The target was PqqD from a Vulcanimicrobiota bacterium, a peptide chaperone in pyrroloquinoline quinone biosynthesis. The site combined a mostly nonpolar helical surface with neighbouring strands and loops, bordered by charged side chains. The binder was a nanobody, numbered here sequentially rather than by an antibody scheme, as is the target. All structures and outcomes were computed, and none was checked by experiment.

Target sequence: MTAPSRPQLGKGVKLRHDRDGGVMLLVPEGALVLNPPAAMALGLVDGKRTLSEIVDAVVERFDVAPDRAADDIGTLLDRLAERGFILPAANEAS

Starting nanobody: EVQLVESGGGLVQAGGSLRLSCAASGSIDDALFVGWYRQAPGKQRVVVASIIGYGTTEYSNSVKGRFTISRDNAKNTVYLQMNSLKPEDTAVYYCWLFFSGGREYWGQGTQVTVSS

In silico complex, binder last:
């Protein structure tokens, strides 16, 4: 797990509705179309919630298996953190 | 800061229909999700229907084909059309909005009672 323990969105990264009624993540290089659980997970990325808290909230609101949700959300956040689109909260050091 | 007021609940016979409305005190344009949940006595609140973004809809299996969720952004209102109602649909129905930054809002609920 390479994602920060309390992730926040990086500068210039934000959620928007797409033209077709879905949700996308805008990044400096373009846009990523998100499925509904991913859109909610990224909507909860606020520098205050842990991965576990984000996963719990998604499982509570969507009919998804907890182990699958944890794996998929964790992988998504890890990939985004590798690109600098997700950063640690300011108070995670030390 | 966003207030949600549900209306349209009541007592109805099995096989009947109701239309729930949820009026928001502010814009729903930027909501990532809008939805309806219900809570039967002694049970947990569970999802009934949701809209992802502006148009992708999801329904629980127990209501699929009978209920229709919609949103009217110009009126800041979310609707739930409930057809072919059954006694097991008896619950308090709650409107739900979810915005980026983890901001979510719930209404106070409206009672739906379906008699056999």
């Amino acid at each position: 797990m390479t994602a920060p323990s309390r992730p926040q969105l990086g500068k210039g990264v934000k959620l928007r509705h797409d033209r077709d009624g879905g949700v996308m993540l805008l990044v400096p290089e373009g846009a990523l179309v998100l499925n509904p659980p991913a859109a909610m997970a990224l909507g909860l990325v606020d520098g205050k919630r842990t991965l576990s808290e984000i996963v719990d909230a998604v499982v509570e609101r969507f009919d998804v298996a907890p182990d699958r949700a944890a794996d998929d959300i964790g992988t998504l956040l890890d990939r985004l953190a590798e690109r600098g689109f997700i950063l640690p909260a300011a108070n995670e050091a030390s | 800061e966003v207030q949600l007021v549900e209306s349209g609940g009541g007592l109805v016979q099995a096989g009947g229909s109701l239309r729930l409305s949820c009026a928001a005190s502010g814009s729903i344009d930027d909501a990532l999700f809008v939805g309806w949940y219900r809570q039967a006595p002694g049970k947990q609140r569970v999802v009934v229907a949701s809209i992802i973004g502006y148009g992708t809809t999801e329904y629980s299996n127990s209501v699929k084909g009978r209920f229709t969720i919609s949103r009217d952004n110009a009126k800041n209102t979310v609707y739930l059309q409930m057809n072919s109602l059954k006694p097991e649909d008896t619950a308090v129905y709650y409107c739900w909005l979810f915005f980026s930054g983890g901001r979510e809002y719930w209404g106070q609920g409206t009672q739906v009672t379906v008699s056999s």

At the start, the binder's L32, F33, I52 and F98 covered a nonpolar patch including target V23, P36, A39, M40 and L44. Binder Y37, W96 and E104 surrounded target R61, while the CDR3 backbone hydrogen-bonded to target G43. Every substitution below is in the binder, and each mutant was compared with the parent, the best design up to then.

## Mutant 1

With E58->W + G101->Q + G102->S, predicted binding was far looser. E58 in CDR2 had only grazed target P36, whereas both CDR3 glycines had made backbone hydrogen bonds to target G43. The mutant had no reliable pose, so the loss could not be traced to any one substitution.

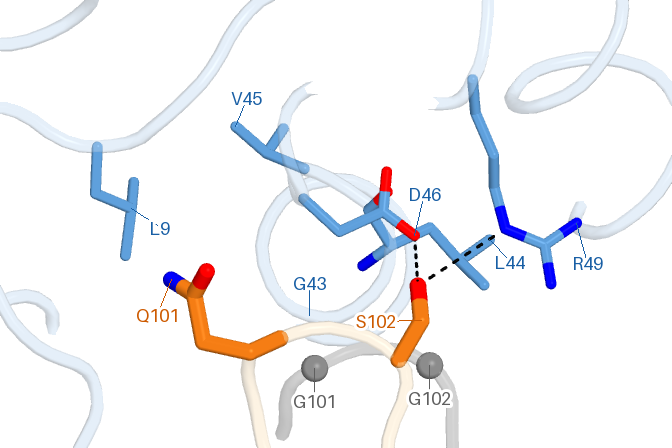
G101->Q and G102->S near target G43, L44 and D46, with old side chains gray, new ones orange and target residues blue. Here and below, any dashes link polar atoms that lie close in one sampled model; the description keeps to bonds found in a majority of the models.

## Mutant 2

According to the prediction, D29->Y + L32->M + I52->S made the binder much worse at holding the target. D29 had been peripheral, but L32 in CDR1 and I52 in CDR2 had both rested on target V23. Disturbing that nonpolar cover may have been costly, though no dependable pose emerged to show it.

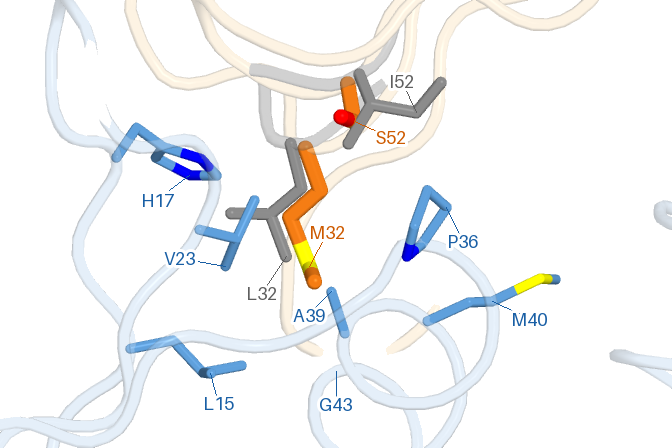
L32->M and I52->S near target L15, V23 and P36.

## Mutant 3

For F33->I, computed binding was about level. The CDR1 phenylalanine had spanned target P36, A39, M40 and F62, while isoleucine reached only M40 and F62. Binder W96 gained contact with M40 and D29 a backbone hydrogen bond to target H17, perhaps compensating. The parent was retained.

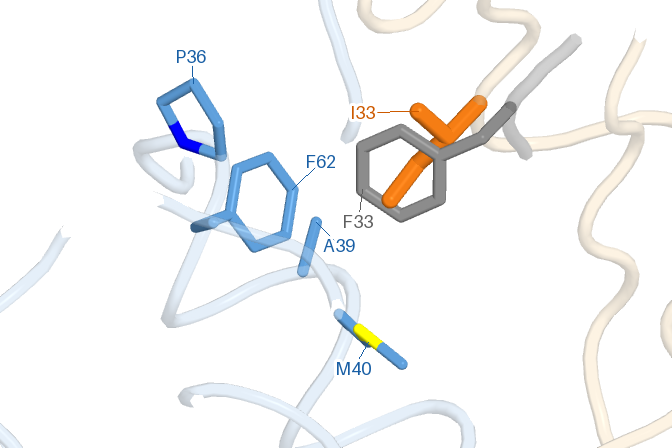
F33->I beside target P36, A39, M40 and F62.

## Mutant 4

With I52->F included, the binder was predicted to outbind the parent. Isoleucine had touched target V23 and P36, and the ring extended this to N35 and A39. Broader coverage of this largely nonpolar surface probably outweighed the hydrogen bonds lost from binder Y37 and G55. This mutant became the parent.

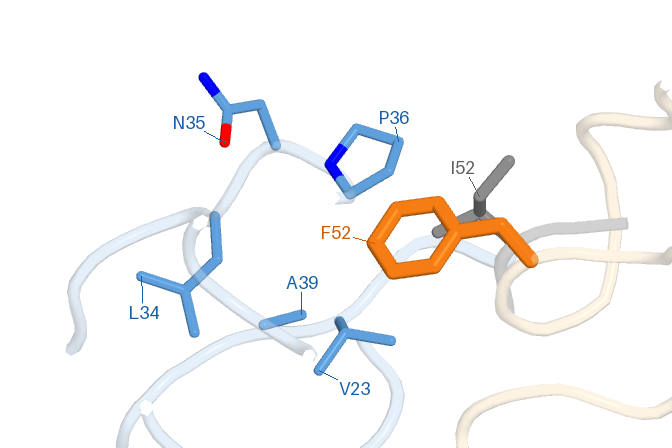
I52->F beside target V23, N35, P36 and A39.

## Mutant 5

As far as modelled binding went, F52->S was detrimental. The small, polar serine only brushed target G21, G22 and P36, giving up the ring's packing, and binder A31 lost its hydrogen bond to target H17. Restored contacts between binder Y37 and target R61 were apparently not enough, and F52 stayed.

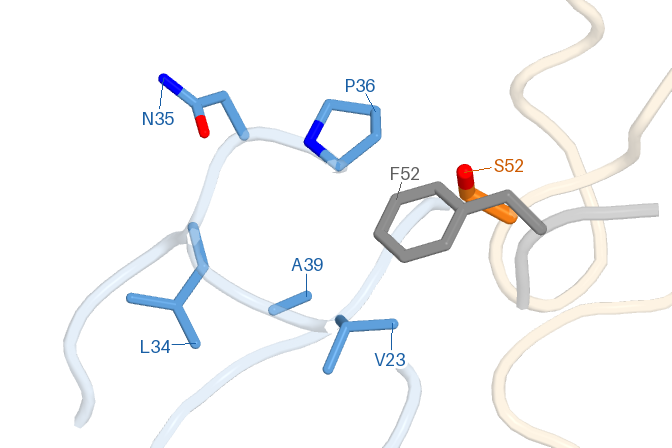
F52->S beside target V23, N35, P36 and A39.

## Mutant 6

Introducing G101->M gave tighter predicted binding. This CDR3 position made the same backbone hydrogen bond to target G43 before and after, so the contacts did not explain the gain. Methionine may have restricted a flexible loop. It was carried forward.

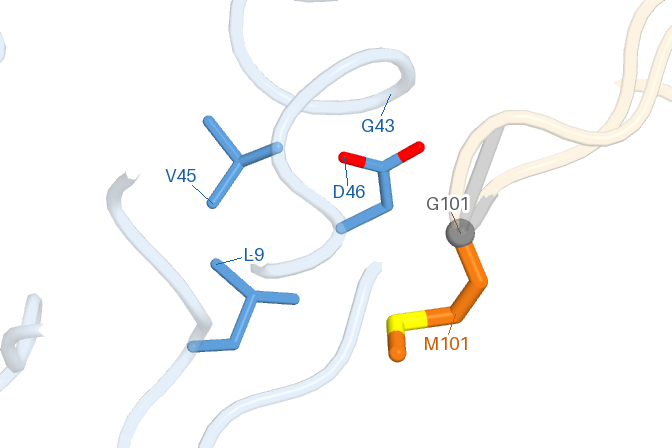
G101->M near target L9, G43, V45 and D46.

## Mutant 7

In the prediction, Y54->L + S100->E made the binder better at holding the target. In CDR2, leucine kept tyrosine's contacts with target H17 and G21. In CDR3, serine had simply rested against target L15, whereas glutamate also hydrogen-bonded to its backbone and formed a salt bridge with target R16. That charge pairing was a plausible source of the gain, although this mutant did not separate the substitutions. Both entered the parent.

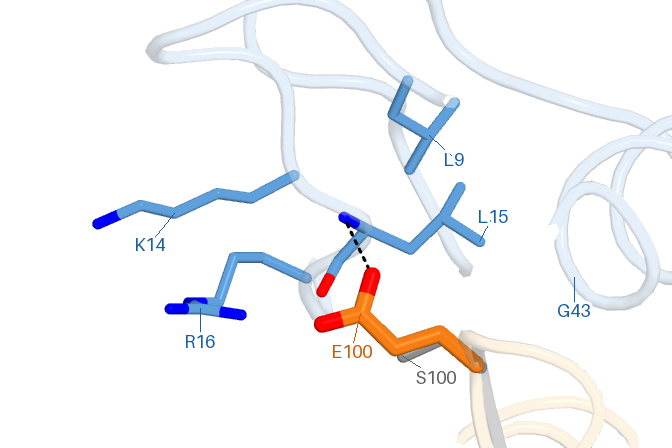
S100->E beside target K14, L15 and R16.

## Mutant 8

For W96->Y, predicted binding was much lower. Like the CDR3 tryptophan, tyrosine lay against target M40 and R61, and it added a hydrogen bond to R61. However, binder F33 lost target P36, and E100 lost its salt bridge to R16. The larger ring may have been needed to seat the rest of the interface, and W96 stayed.

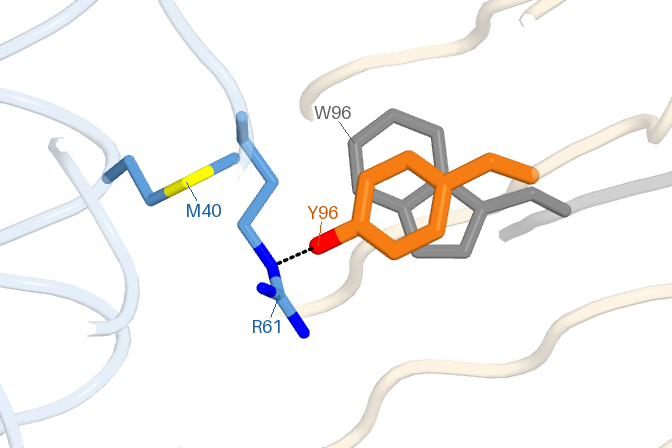
W96->Y beside target M40 and R61.

## Mutant 9

Carrying F52->L, the binder was expected to fall far short of the parent. Leucine still touched target V23, P36 and A39 but missed N35. Binder W96 also left target M40, and the E100 salt bridge broke. Hydrophobicity alone seemed insufficient here, with the ring's size and flat shape probably mattering too.

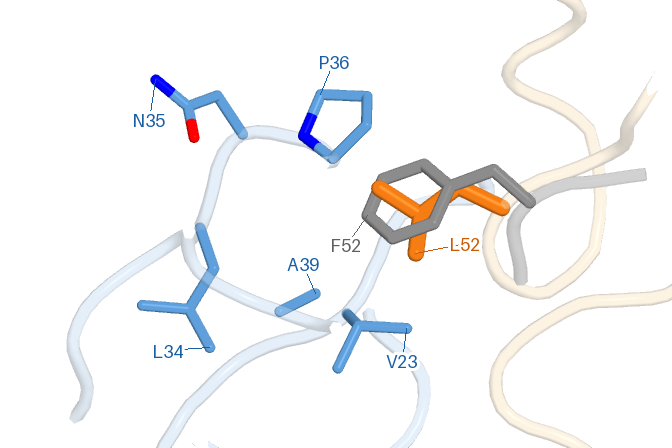
F52->L beside target V23, N35, P36 and A39.

## Mutant 10

For computed binding, the reversion M101->G was strongly detrimental. The backbone hydrogen bond to target G43 survived, so again the contacts offered no explanation. The result agreed with mutant 6, and methionine was kept.

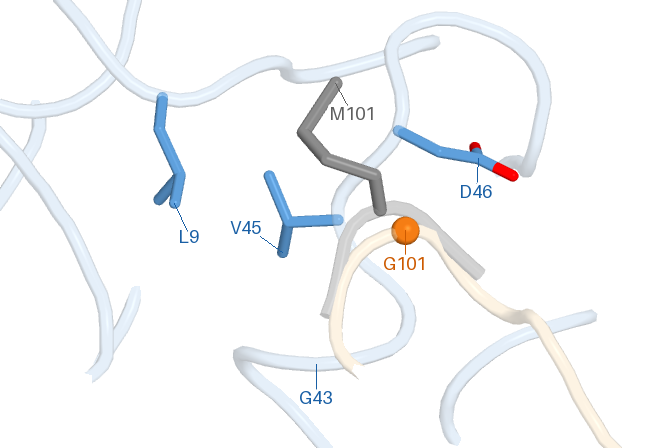
M101->G near target L9, G43, V45 and D46.

## Mutant 11

With D30->S + V34->M + F98->L, modelled binding tightened. In CDR1, position 30 still only skimmed target H17, and position 34 had no persistent target contact. L98 in CDR3 covered target M40, G43 and L44, as phenylalanine had. Elsewhere, binder Y37 regained target R61, and F52 traded target N35 for G22. A subtle reseating may have helped, but no single substitution could be credited. All three were carried forward.

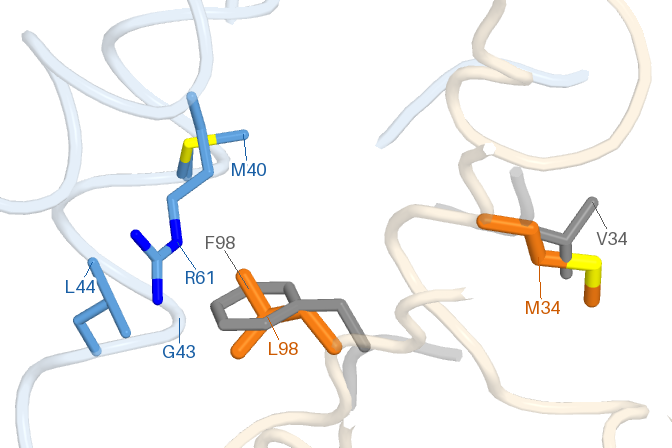
F98->L and V34->M, with target M40, G43, L44 and R61.

## Mutant 12

According to the prediction, G102->S left the binder worse at holding the target. Glycine had hydrogen-bonded through its backbone to target G43 and R49. Serine still bonded to both and added contacts with target L44 and D46, but binder L98 came away from G43. The side chain may have crowded the loop or strained a conformation suited to glycine. The parent stood.

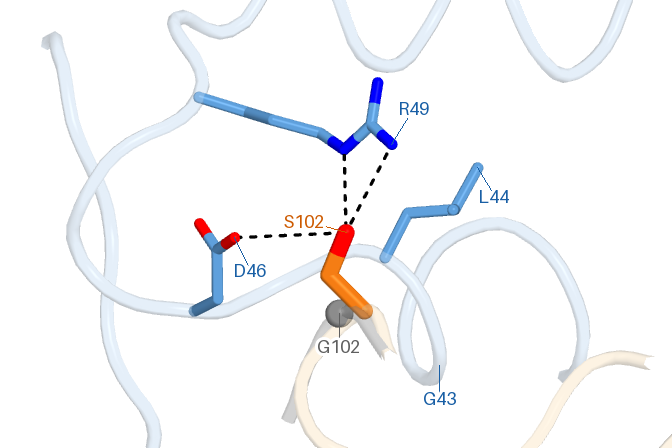
G102->S beside target G43, L44, D46 and R49.

## Mutant 13

For A31->M + F52->Q + E100->D, computed binding was far lower. The pose shifted, although M31 in CDR1 kept the backbone hydrogen bond to target H17. Polar Q52 held target V23 and P36 but lost G22 and A39. D100, with the same charge as glutamate but less reach, lost both the R16 salt bridge and the L15 hydrogen bond. Either loss could have contributed, and the mutant was dropped.

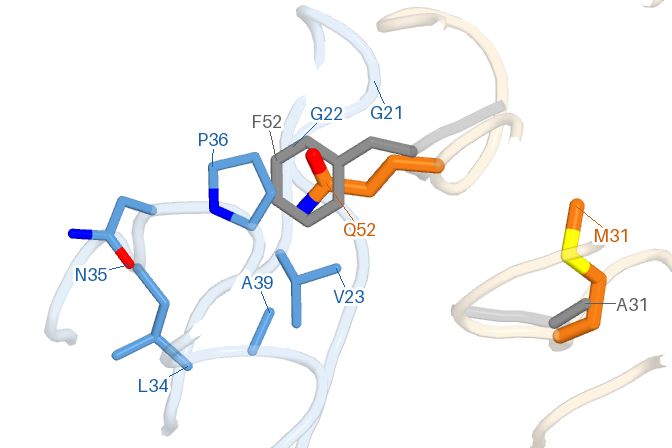
F52->Q and A31->M, with target G22, V23, P36 and A39.

## Mutant 14

With F33->M + G102->R, the binder was predicted to underperform the parent badly. It adopted a different pose, in which M33 lay on target L32 rather than the P36 to F62 patch, and the R102 backbone bonded to target D72 rather than G43 and R49. Arginine may have been too bulky for glycine's place, but its effect was not isolated.

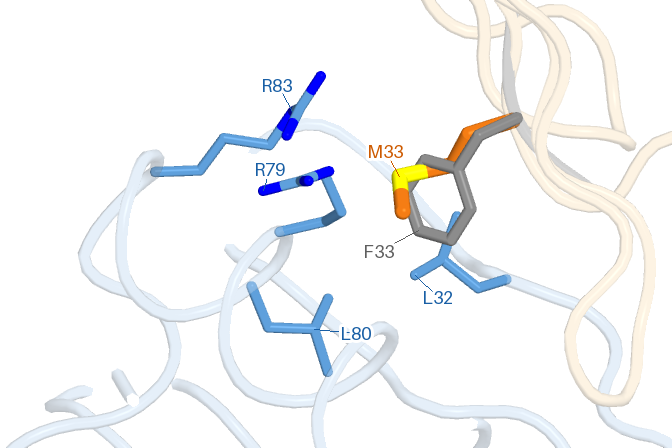
F33->M with target L32, R79, L80 and R83, the old binder laid onto the new pose.

## Mutant 15

In terms of predicted binding, G53->S was highly detrimental. This CDR2 glycine had made only glancing contact with target H17, G21 and V23. With serine the binder docked differently, and the new residue packed on target L32 and V33, hydrogen-bonding to the V33 backbone. The original pose probably needed glycine's small size or backbone freedom, so G53 stayed.

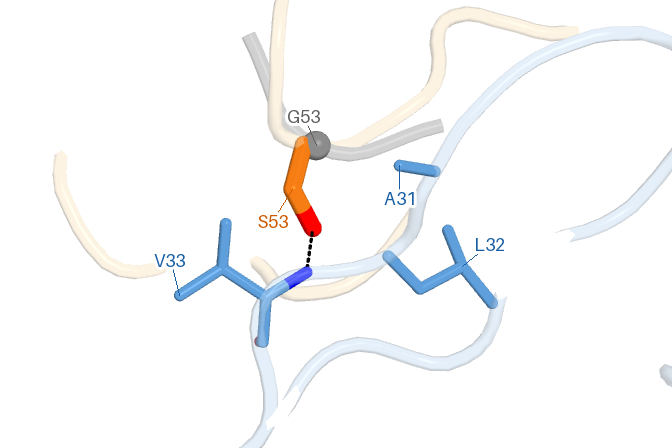
G53->S with target A31, L32 and V33, the old binder laid onto the new pose.

## Mutant 16

Introducing F52->Y + L54->F + F99->Y loosened predicted binding. The pose changed, taking Y52 to target V27, A31 and L32, and F54 away from target H17 and G21 to M24 and V33. Position 99 in CDR3 lost its faint contact with target G43. A hydroxyl at 52 may have suited the original nonpolar patch poorly, but the cause remained unresolved and the parent was kept.

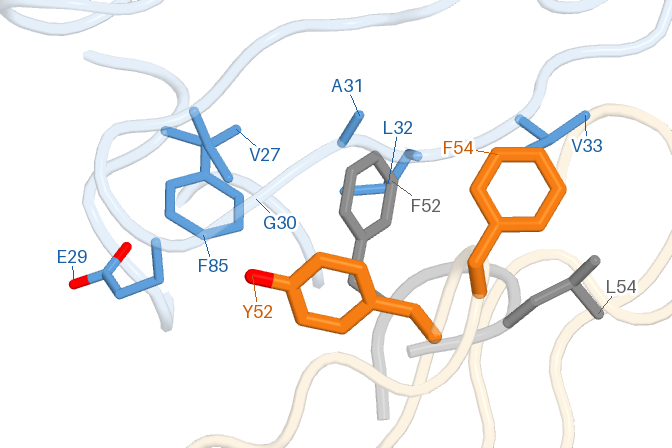
F52->Y and L54->F with target V27, A31, L32 and V33, the old binder laid onto the new pose.

## Mutant 17

In the prediction, L54->Y made the binder no better or worse at holding the target. Tyrosine kept leucine's packing on target H17 and G21 and the backbone hydrogen bond to G21, though binder F33 lost target F62. This suggested that S100->E had supplied the gain in mutant 7. L54 was retained.

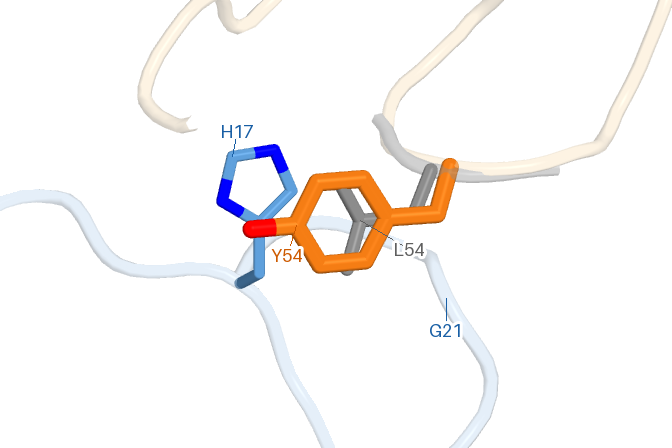
L54->Y beside target H17 and G21.

## The resulting design

Mutant 11 was the best overall, with a confidently modelled interface and far better predicted binding than the start. It carried D30->S + V34->M + I52->F + Y54->L + F98->L + S100->E + G101->M.

Final nanobody: EVQLVESGGGLVQAGGSLRLSCAASGSIDSALFMGWYRQAPGKQRVVVASIFGLGTTEYSNSVKGRFTISRDNAKNTVYLQMNSLKPEDTAVYYCWLLFEMGREYWGQGTQVTVSS

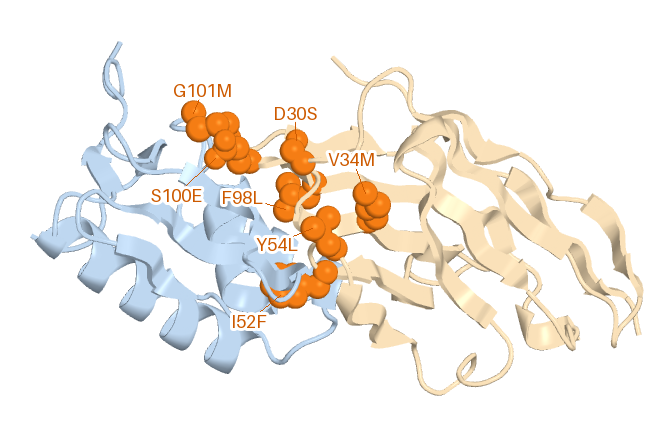
The final complex, target pale blue and binder pale orange, with side chains that differ from the start as orange spheres.

The predictions favored nonpolar cover over target V23, P36, A39 and M40, supplied chiefly by binder F52, F33 and W96. Position 52 did best with phenylalanine and 96 with tryptophan, whereas 33 tolerated isoleucine and 54 took leucine or tyrosine. Leucine served at 98 against target M40 and L44.

Around that core, they favored a glutamate at 100 able to reach target R16, and methionine at 101, which lay against target L9 in the final model. Backbone hydrogen bonds from binder 101 and 102 to target G43 persisted, as did the salt bridge from E104 to target R61, which was joined by one to R49.

The predictions argued against shrinking the rings at binder 52 or 96, returning 101 to glycine, or adding even a serine side chain at G53 or G102. Extra local hydrogen bonds did not improve predicted binding when the surrounding fit was disturbed.